# Designing a minibinder for a bacterial four helix bundle protein

The target is a four helix bundle protein from bacteria.

Target sequence: MQKFDLEDRTTEFAKRVIRLCKAVPKNSMNNRLIGQVVGSAGSVGANYREANDSLGKKDFVHRLKISRKESKEAIHWLELIAEANPELKTRMNDLFNEAKELRNILSAIIKKVEK

Starting binder sequence: MNEREEKIADLLARLIAKSPGEAKAVSVNLLDELVTGDNDPEYLERNMARMRRVFAGTPLEAEAERVLELLEQ

Here is the predicted structure of the unmutated complex.
């Protein structure tokens, strides 16, 4: 088995984003995009961990929704990085899929708990 | 998800709402497995063992054991 617990999975996602960003050419446009995606990717796990430390249903759902928002923002920034750097696009496919899977997982958990 | 899986998911959602810290996290991990439809027996077994350990002696132990019983079917 190589499946991470969800806390570790969100950390691994952020690490993979950091590794991608190390491969992105350094210029003023890319430097802005890198800053945005690293922030969003790191915030997915940070907010997920805060959700697990929360008390009660309302606080948990609130924090999980923030984590999901950050995953959606990470997808957006990854799309912009791919546009600015087409040579990285194929390399980014698995990372795109992981960001979307995290969004979908968080959405499904929110939906189930919020009821 | 089938009817059994929906029942498990509902129980897990209640455990998530009532539990703090590690108890909440393990309950989320098991819900993750159900909602993704992954078939990873090692991940499932690891988190089921963790749930049994973490909820032992707590007011929610009986609810956690019900989840575990349904998962083992």
């Amino acid at each position: 088995m190589q499946k991470f617990d969800l806390e570790d999975r969100t950390t691994e996602f952020a690490k993979r984003v950091i590794r991608l960003c190390k491969a992105v050419p350094k210029n003023s446009m890319n430097n802005r995009l890198i800053g945005q995606v690293v922030g969003s990717a790191g915030s997915v796990g940070a907010n997920y961990r805060e959700a697990n430390d929360s008390l009660g249903k309302k606080d948990f759902v609130h924090r999980l929704k923030i984590s999901r928002k950050e995953s959606k923002e990470a997808i957006h920034w990854l799309e912009l990085i791919a546009e600015a750097n087409p040579e990285l696009k194929t390399r980014m496919n698995d990372l795109f899929n992981e960001a979307k899977e995290l969004r979908n997982i968080l959405s499904a958990i929110i939906k189930k708990v919020e009821k | 998800m089938n009817e059994r899986e929906e029942k498990i998911a509902d129980l897990l959602a209640r455990l998530i709402a009532k539990s703090p810290g590690e108890a909440k996290a393990v309950s989320v991990n098991l819900l993750d497995e159900l909602v993704t439809g992954d078939n990873d027996p090692e991940y499932l077994e690891r988190n089921m063992a963790r749930m049994r350990r973490v909820f032992a002696g707590t007011p929610l132990e009986a609810e956690a054991e019900r989840v575990l019983e349904l998962l083992e079917q």

All structures and binding outcomes here are a computer model's predictions, not measurements.

## Acidic side chains near the ends of the target chain

Q: The baseline is the best design so far, for now the starting binder. How does tyrosine in place of its Asp38 alter binding?

A: It erodes predicted binding. Asp38 sits in a binder loop and forms a salt bridge with target Lys3. The variant cannot be placed reliably on the target, so its contacts are unknown, but losing the charge that pairs with lysine is a plausible cause.

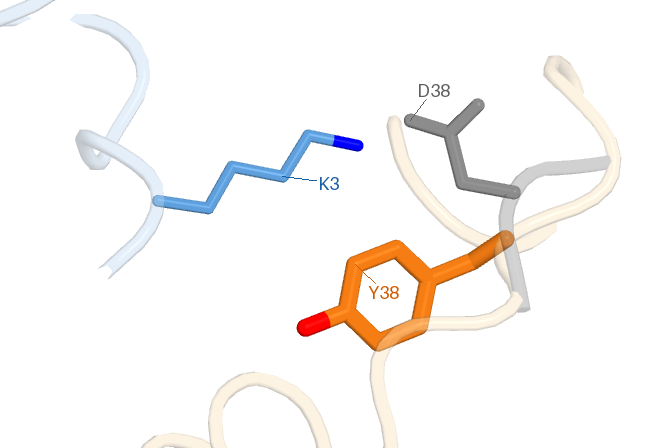
Tyrosine (orange) in place of binder Asp38 (gray), with target Lys3 in blue. Only one of the repeated predictions is pictured each time, with dashes for its possible hydrogen bonds; the description keeps to bonds found in a majority of the models.

Q: Would aspartate in place of Glu42 be preferred over the baseline?

A: No; the two are predicted to bind about equally. Glu42, in binder helix 3, only grazes target Met1, and the shorter aspartate finds no lasting partner. Binder Asp40 and Tyr43 gain packing against target Lys3 and Asp5, respectively, without evident benefit.

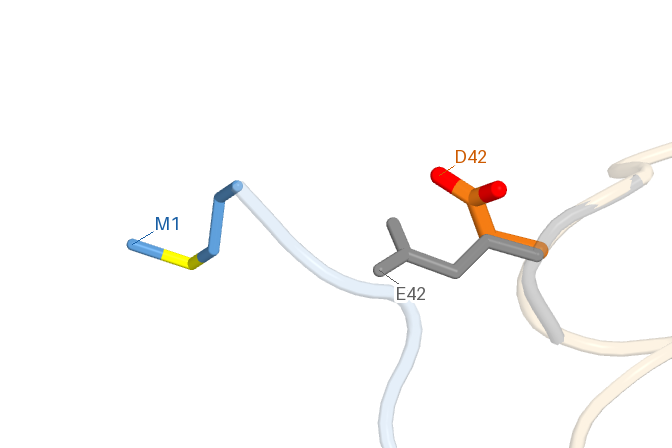
Aspartate in place of Glu42, with target Met1.

Q: Does aspartate in place of Glu6 make a stronger binder or a weaker one?

A: Neither; modelled binding is about the same. Both acids reach from binder helix 1 to form a salt bridge with target Lys112, suggesting that this pairing tolerates a shorter side chain. The starting design remains the baseline.

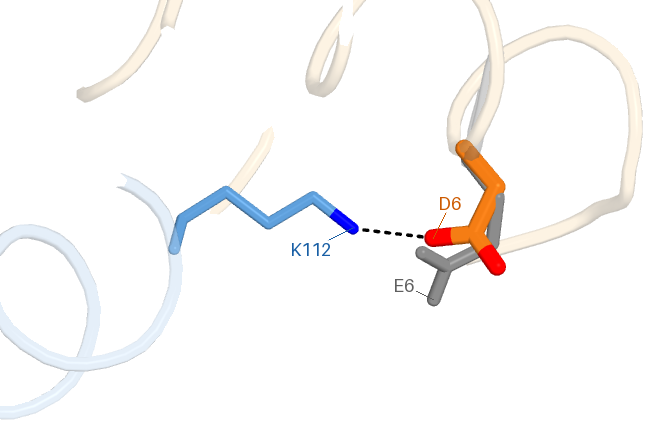
Aspartate in place of Glu6, with target Lys112.

## Binder helices 2 and 3

Q: Plainly put, does arginine in place of Lys24 help or harm?

A: It helps predicted binding greatly, and this variant becomes the baseline. Lys24, in binder helix 2, rests against target Asn52 and Phe60. Arginine keeps that packing and adds hydrogen bonds to the target backbone at Ala51, Asn52 and Ser54, and to the Ser54 side chain. Its broad guanidinium group probably suits this spot because a target helix ends here, leaving backbone carbonyls free to accept hydrogen bonds.

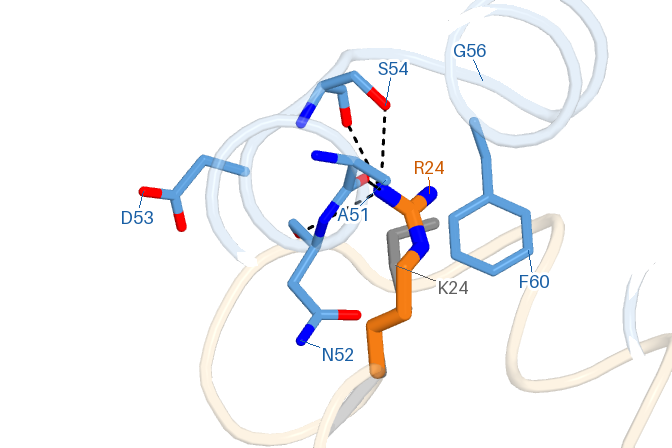
Arginine in place of Lys24, with target Ala51, Asn52, Ser54 and Phe60.

Q: What does aspartate in place of Glu33 do to binding?

A: It leaves predicted binding essentially as is. This helix 2 position keeps its salt bridge with target Lys3, so charge seems to matter more than length. Binder Asp32 also settles against target Ile105, but the change is not carried forward.

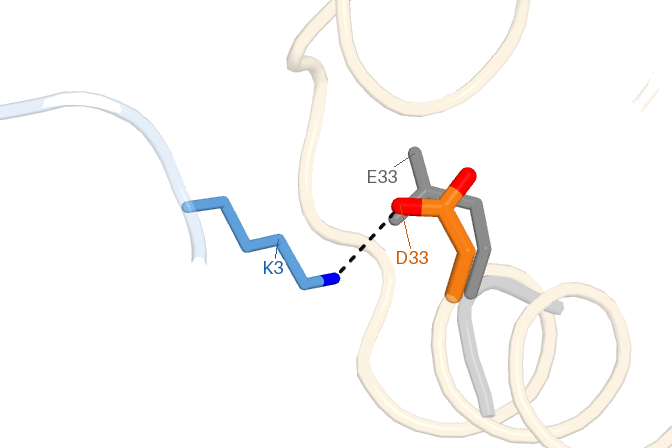
Aspartate in place of Glu33, with target Lys3.

Q: Would lysine in place of Tyr43 be preferred for engaging the target?

A: No, the baseline is predicted to bind far better. Tyr43, in helix 3, lies against target Lys3, Phe4 and Asp5; lysine retains only Phe4. Although binder Asp32 gains packing on target Ile105, target Lys3 loses its salt bridges with binder Glu33 and Asp38 and its backbone hydrogen bond with binder Arg46. Removing the ring and adding positive charge may together unsettle this network.

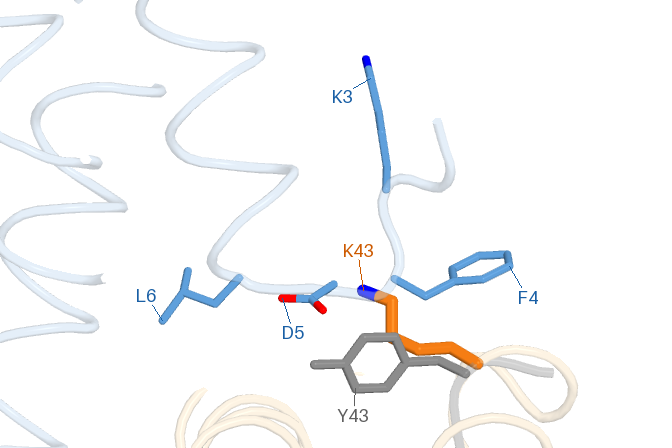
Lysine in place of Tyr43, with target Lys3, Phe4 and Asp5.

Q: Which better describes the variant with tyrosine in place of Asp32, stronger or weaker?

A: A stronger binder in the model, and the new baseline. From helix 2, Asp32 hardly reaches target Lys3, Leu6 and Ile105. Tyrosine packs against them and hydrogen-bonds to target Arg9. A ring that covers nonpolar surface while offering a hydroxyl apparently outweighs the lost hydrogen bond between binder Asn47 and target Asp5.

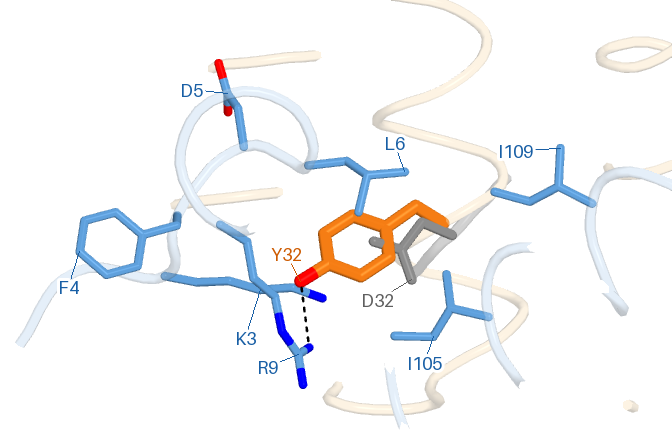
Tyrosine in place of Asp32, with target Lys3, Leu6, Arg9 and Ile105.

## Binder helices 1 and 2

Q: How does glutamate in place of Arg24 affect binding?

A: It erodes predicted binding severely. Arginine donates hydrogen bonds to the target backbone at Ala51, Asn52 and Ser54, whereas the variant has no dependable bound arrangement. A carboxylate cannot donate such bonds, which likely makes it a poor partner for carbonyl oxygens.

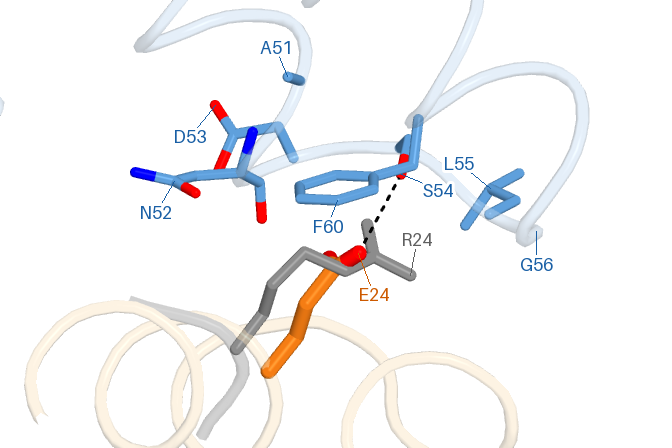
Glutamate in place of Arg24, with target Ala51, Asn52, Ser54 and Phe60.

Q: Would valine in place of Ala13 be favored over the baseline?

A: No, the baseline is expected to bind better. Ala13, in helix 1, touches target Val113, and valine also reaches target Lys112. Binder Met1 and Asn47 gain contacts too, but binder Ile16 loses target Val113 and binder Leu31 loses target Ile109. The extra bulk may prop neighboring hydrophobic surfaces apart.

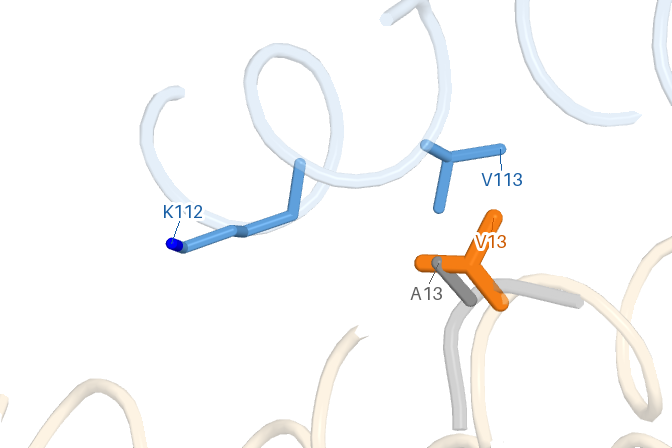
Valine in place of Ala13, with target Lys112 and Val113.

Q: Is the binder stronger or weaker with isoleucine in place of Arg24?

A: Much weaker, by prediction. The model finds no convincing placement for this variant. Isoleucine could in principle pack on target Phe60 as arginine does, but its side chain cannot hydrogen-bond to the nearby backbone, so hydrophobicity alone seems insufficient.

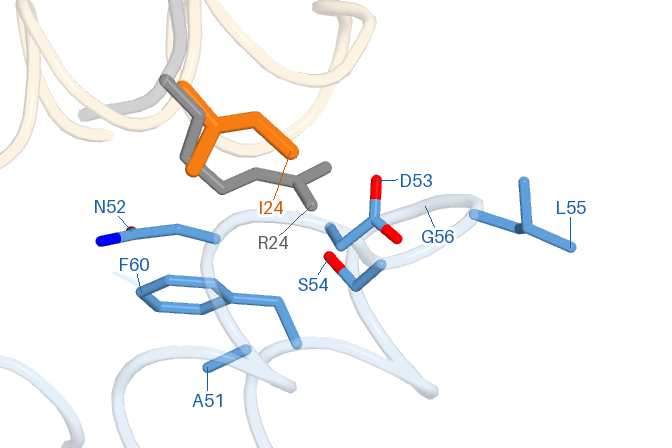
Isoleucine in place of Arg24, with target Asn52, Ser54 and Phe60.

Q: Does tyrosine in place of Arg24 help or harm?

A: It harms computed binding badly. How the variant sits on the target is uncertain. Presumably a rigid ring tipped with a hydroxyl cannot reproduce arginine's spread of hydrogen bonds to target Ala51, Asn52 and Ser54.

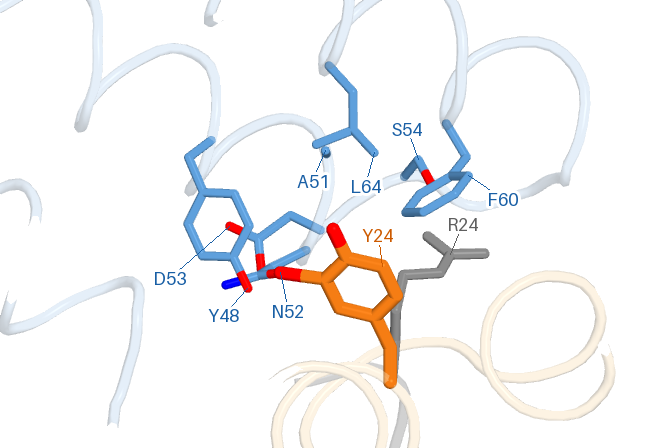
Tyrosine in place of Arg24, with target Tyr48, Asn52, Ser54 and Phe60.

Q: Briefly, how does arginine in place of Tyr32 alter binding?

A: It erodes modelled binding. Arginine still packs on target Leu6 and Ile105 and bonds to the target's Phe4 backbone, but it forfeits tyrosine's hydrogen bond to target Arg9 and brings positive charge near both that residue and target Lys3. Repulsion is a likely cost. Elsewhere, hydrogen bonds form to target Asp5, while binder Val28 loses target Phe60, and binder Thr36 and Asp38 give up contacts with target Lys3.

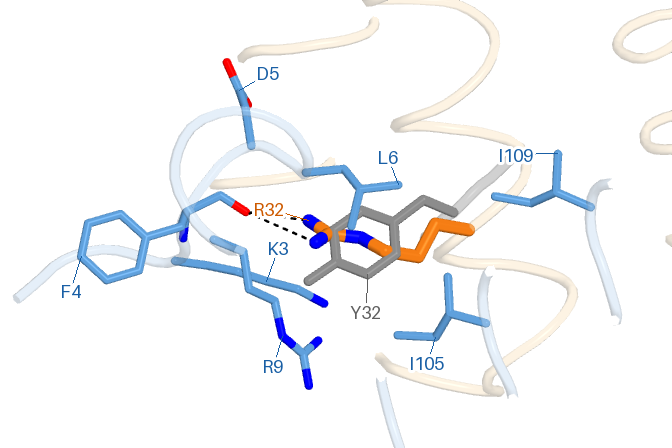
Arginine in place of Tyr32, with target Lys3, Phe4, Leu6, Arg9 and Ile105.

Q: Would glutamine in place of Arg24 be preferred over the baseline?

A: No, the baseline binds far better in the model. Glutamine preserves the packing on target Asn52 and Phe60 and the hydrogen bond to the Ser54 side chain, but none of arginine's bonds to the backbone. Binder Asn29 and Arg46 also lose their bonds to the target backbone. Like the original lysine, glutamine suggests that occupying this site is worth much less without gripping the main chain.

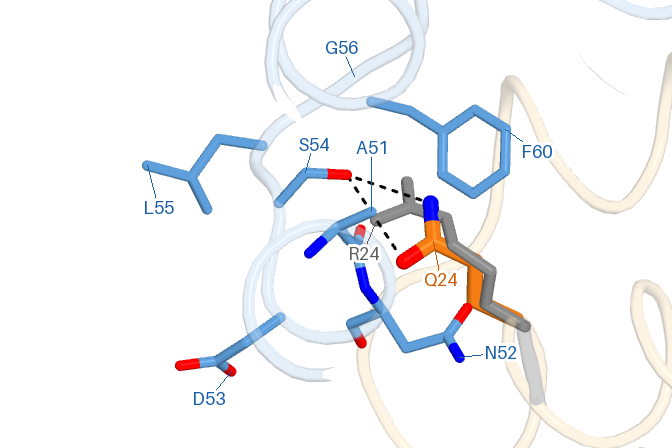
Glutamine in place of Arg24, with target Ala51, Asn52, Ser54 and Phe60.

## The C-terminal part of binder helix 2 and the adjoining loop

Q: Does isoleucine in place of Leu31 give a stronger binder or a weaker one?

A: A weaker one, as computed. Leu31, in helix 2, packs against target Ile109 and Lys112, while isoleucine merely brushes Ile109. The two are the same size, so branching closer to the backbone probably spoils the fit. Binder Tyr43 also loses target Phe4, and a new salt bridge from binder Asp10 to target Lys115 does not compensate.

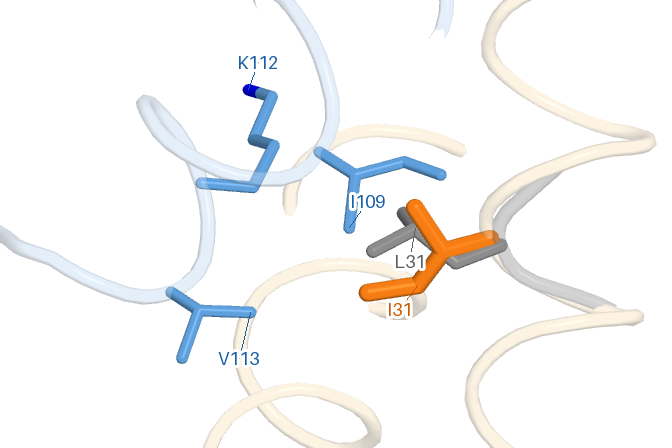
Isoleucine in place of Leu31, with target Ile109, Lys112 and Val113.

Q: In plain terms, does isoleucine in place of Val35 help or harm?

A: It helps predicted binding, and the variant becomes the baseline. Val35, in helix 2, contacts target Ala108; isoleucine keeps that contact and extends to target Ile109. Its extra carbon plausibly fills a nonpolar gap. The hydrogen bond from binder Asn47 to target Asp5 also returns.

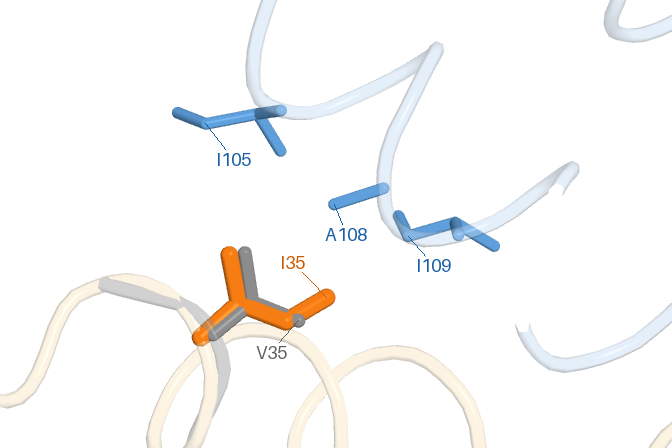
Isoleucine in place of Val35, with target Ile105, Ala108 and Ile109.

Q: With Ile35 now in the binder, what does arginine in place of Tyr32 do?

A: It erodes predicted binding sharply. The change removes the ring that packs on target Lys3, Leu6 and Ile105, and this time no trustworthy complex emerges. Repulsion from target Lys3 and Arg9 may again contribute, but the contacts do not explain the larger penalty.

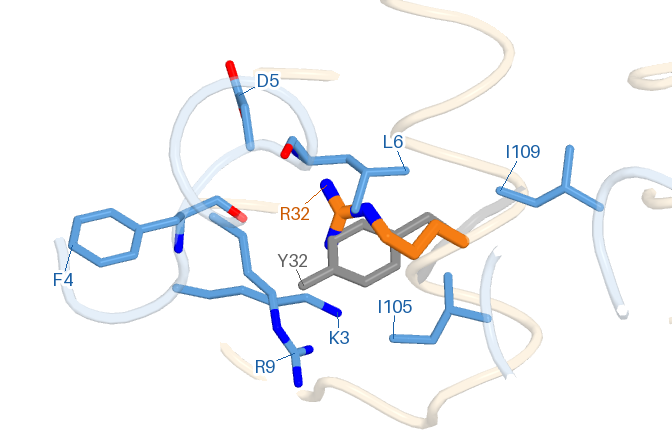
Arginine in place of Tyr32, overlaid on the earlier design's pose, with target Lys3, Leu6, Arg9 and Ile105.

Q: Would alanine in place of Leu31 be preferred for engaging the target?

A: No, the baseline is predicted to bind far better. The variant's position on the target is unresolved, but a methyl group is unlikely to reach target Ile109 and Lys112 as leucine does. Taken with isoleucine here, this suggests a need for leucine's reach and shape.

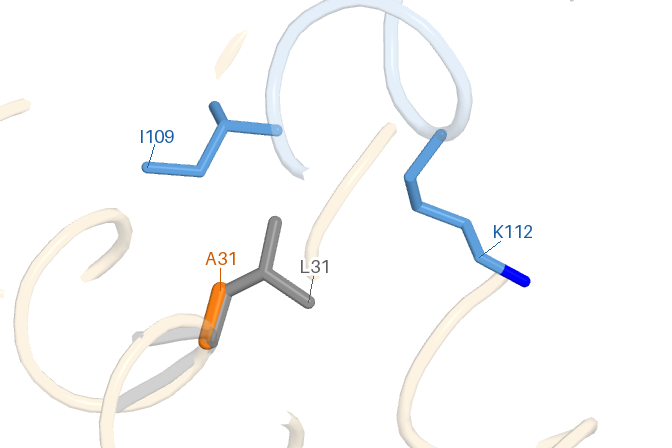
Alanine in place of Leu31, overlaid on the earlier design's pose, with target Ile109 and Lys112.

Q: Which better describes the variant with isoleucine in place of Asp38, stronger or weaker?

A: Weaker, according to the model. The loop aspartate packs and forms a salt bridge with target Lys3, whereas isoleucine makes no persistent contact. Binder Glu33 also loses its bridge to Lys3, and binder Arg46 lets go of target Lys3 and Asp5, although binder Tyr32 and Tyr43 gain contacts. As with tyrosine here, the missing negative charge is the likely problem.

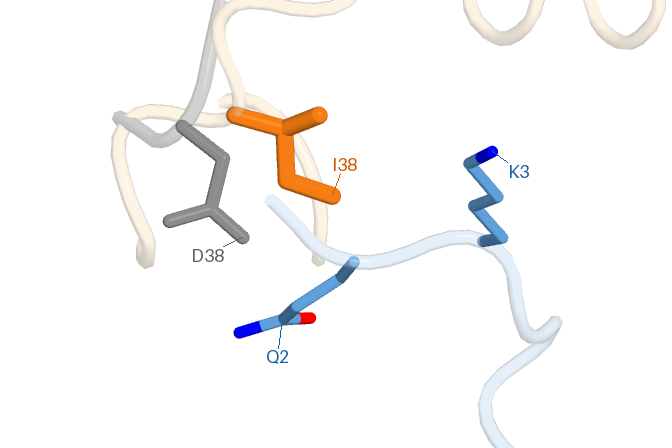
Isoleucine in place of Asp38, with target Gln2 and Lys3.

## The whole interface

The best design carries arginine in place of Lys24, tyrosine in place of Asp32 and isoleucine in place of Val35. It is predicted to bind far better than the start, and its interface is modelled with confidence.

Final binder sequence: MNEREEKIADLLARLIAKSPGEARAVSVNLLYELITGDNDPEYLERNMARMRRVFAGTPLEAEAERVLELLEQ

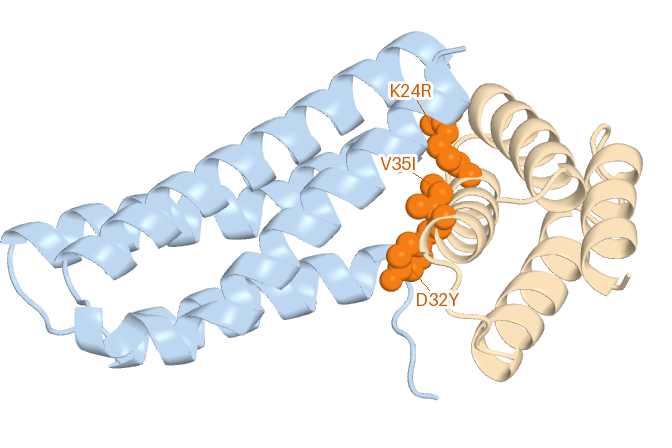
The final complex, with the target pale blue, the binder pale orange and the side chains that differ from the start as orange spheres.

The predictions favor arginine at binder position 24, where it lies on target Phe60 and hydrogen-bonds to the backbone at a helix end; every alternative tried fares far worse. Further along helix 2, they favor leucine at 31 and isoleucine at 35 against target Ile109, and tyrosine at 32 to cover target Leu6 and Ile105 while bonding to Arg9.

Around target Lys3, they favor keeping binder Asp38 and Tyr43. Either acid serves at binder positions 6, 33 and 42. The predictions argue against positive charge at binder positions 32 and 43, uncharged replacements at 38, a shorter or differently branched side chain at 31, and valine's added bulk at 13.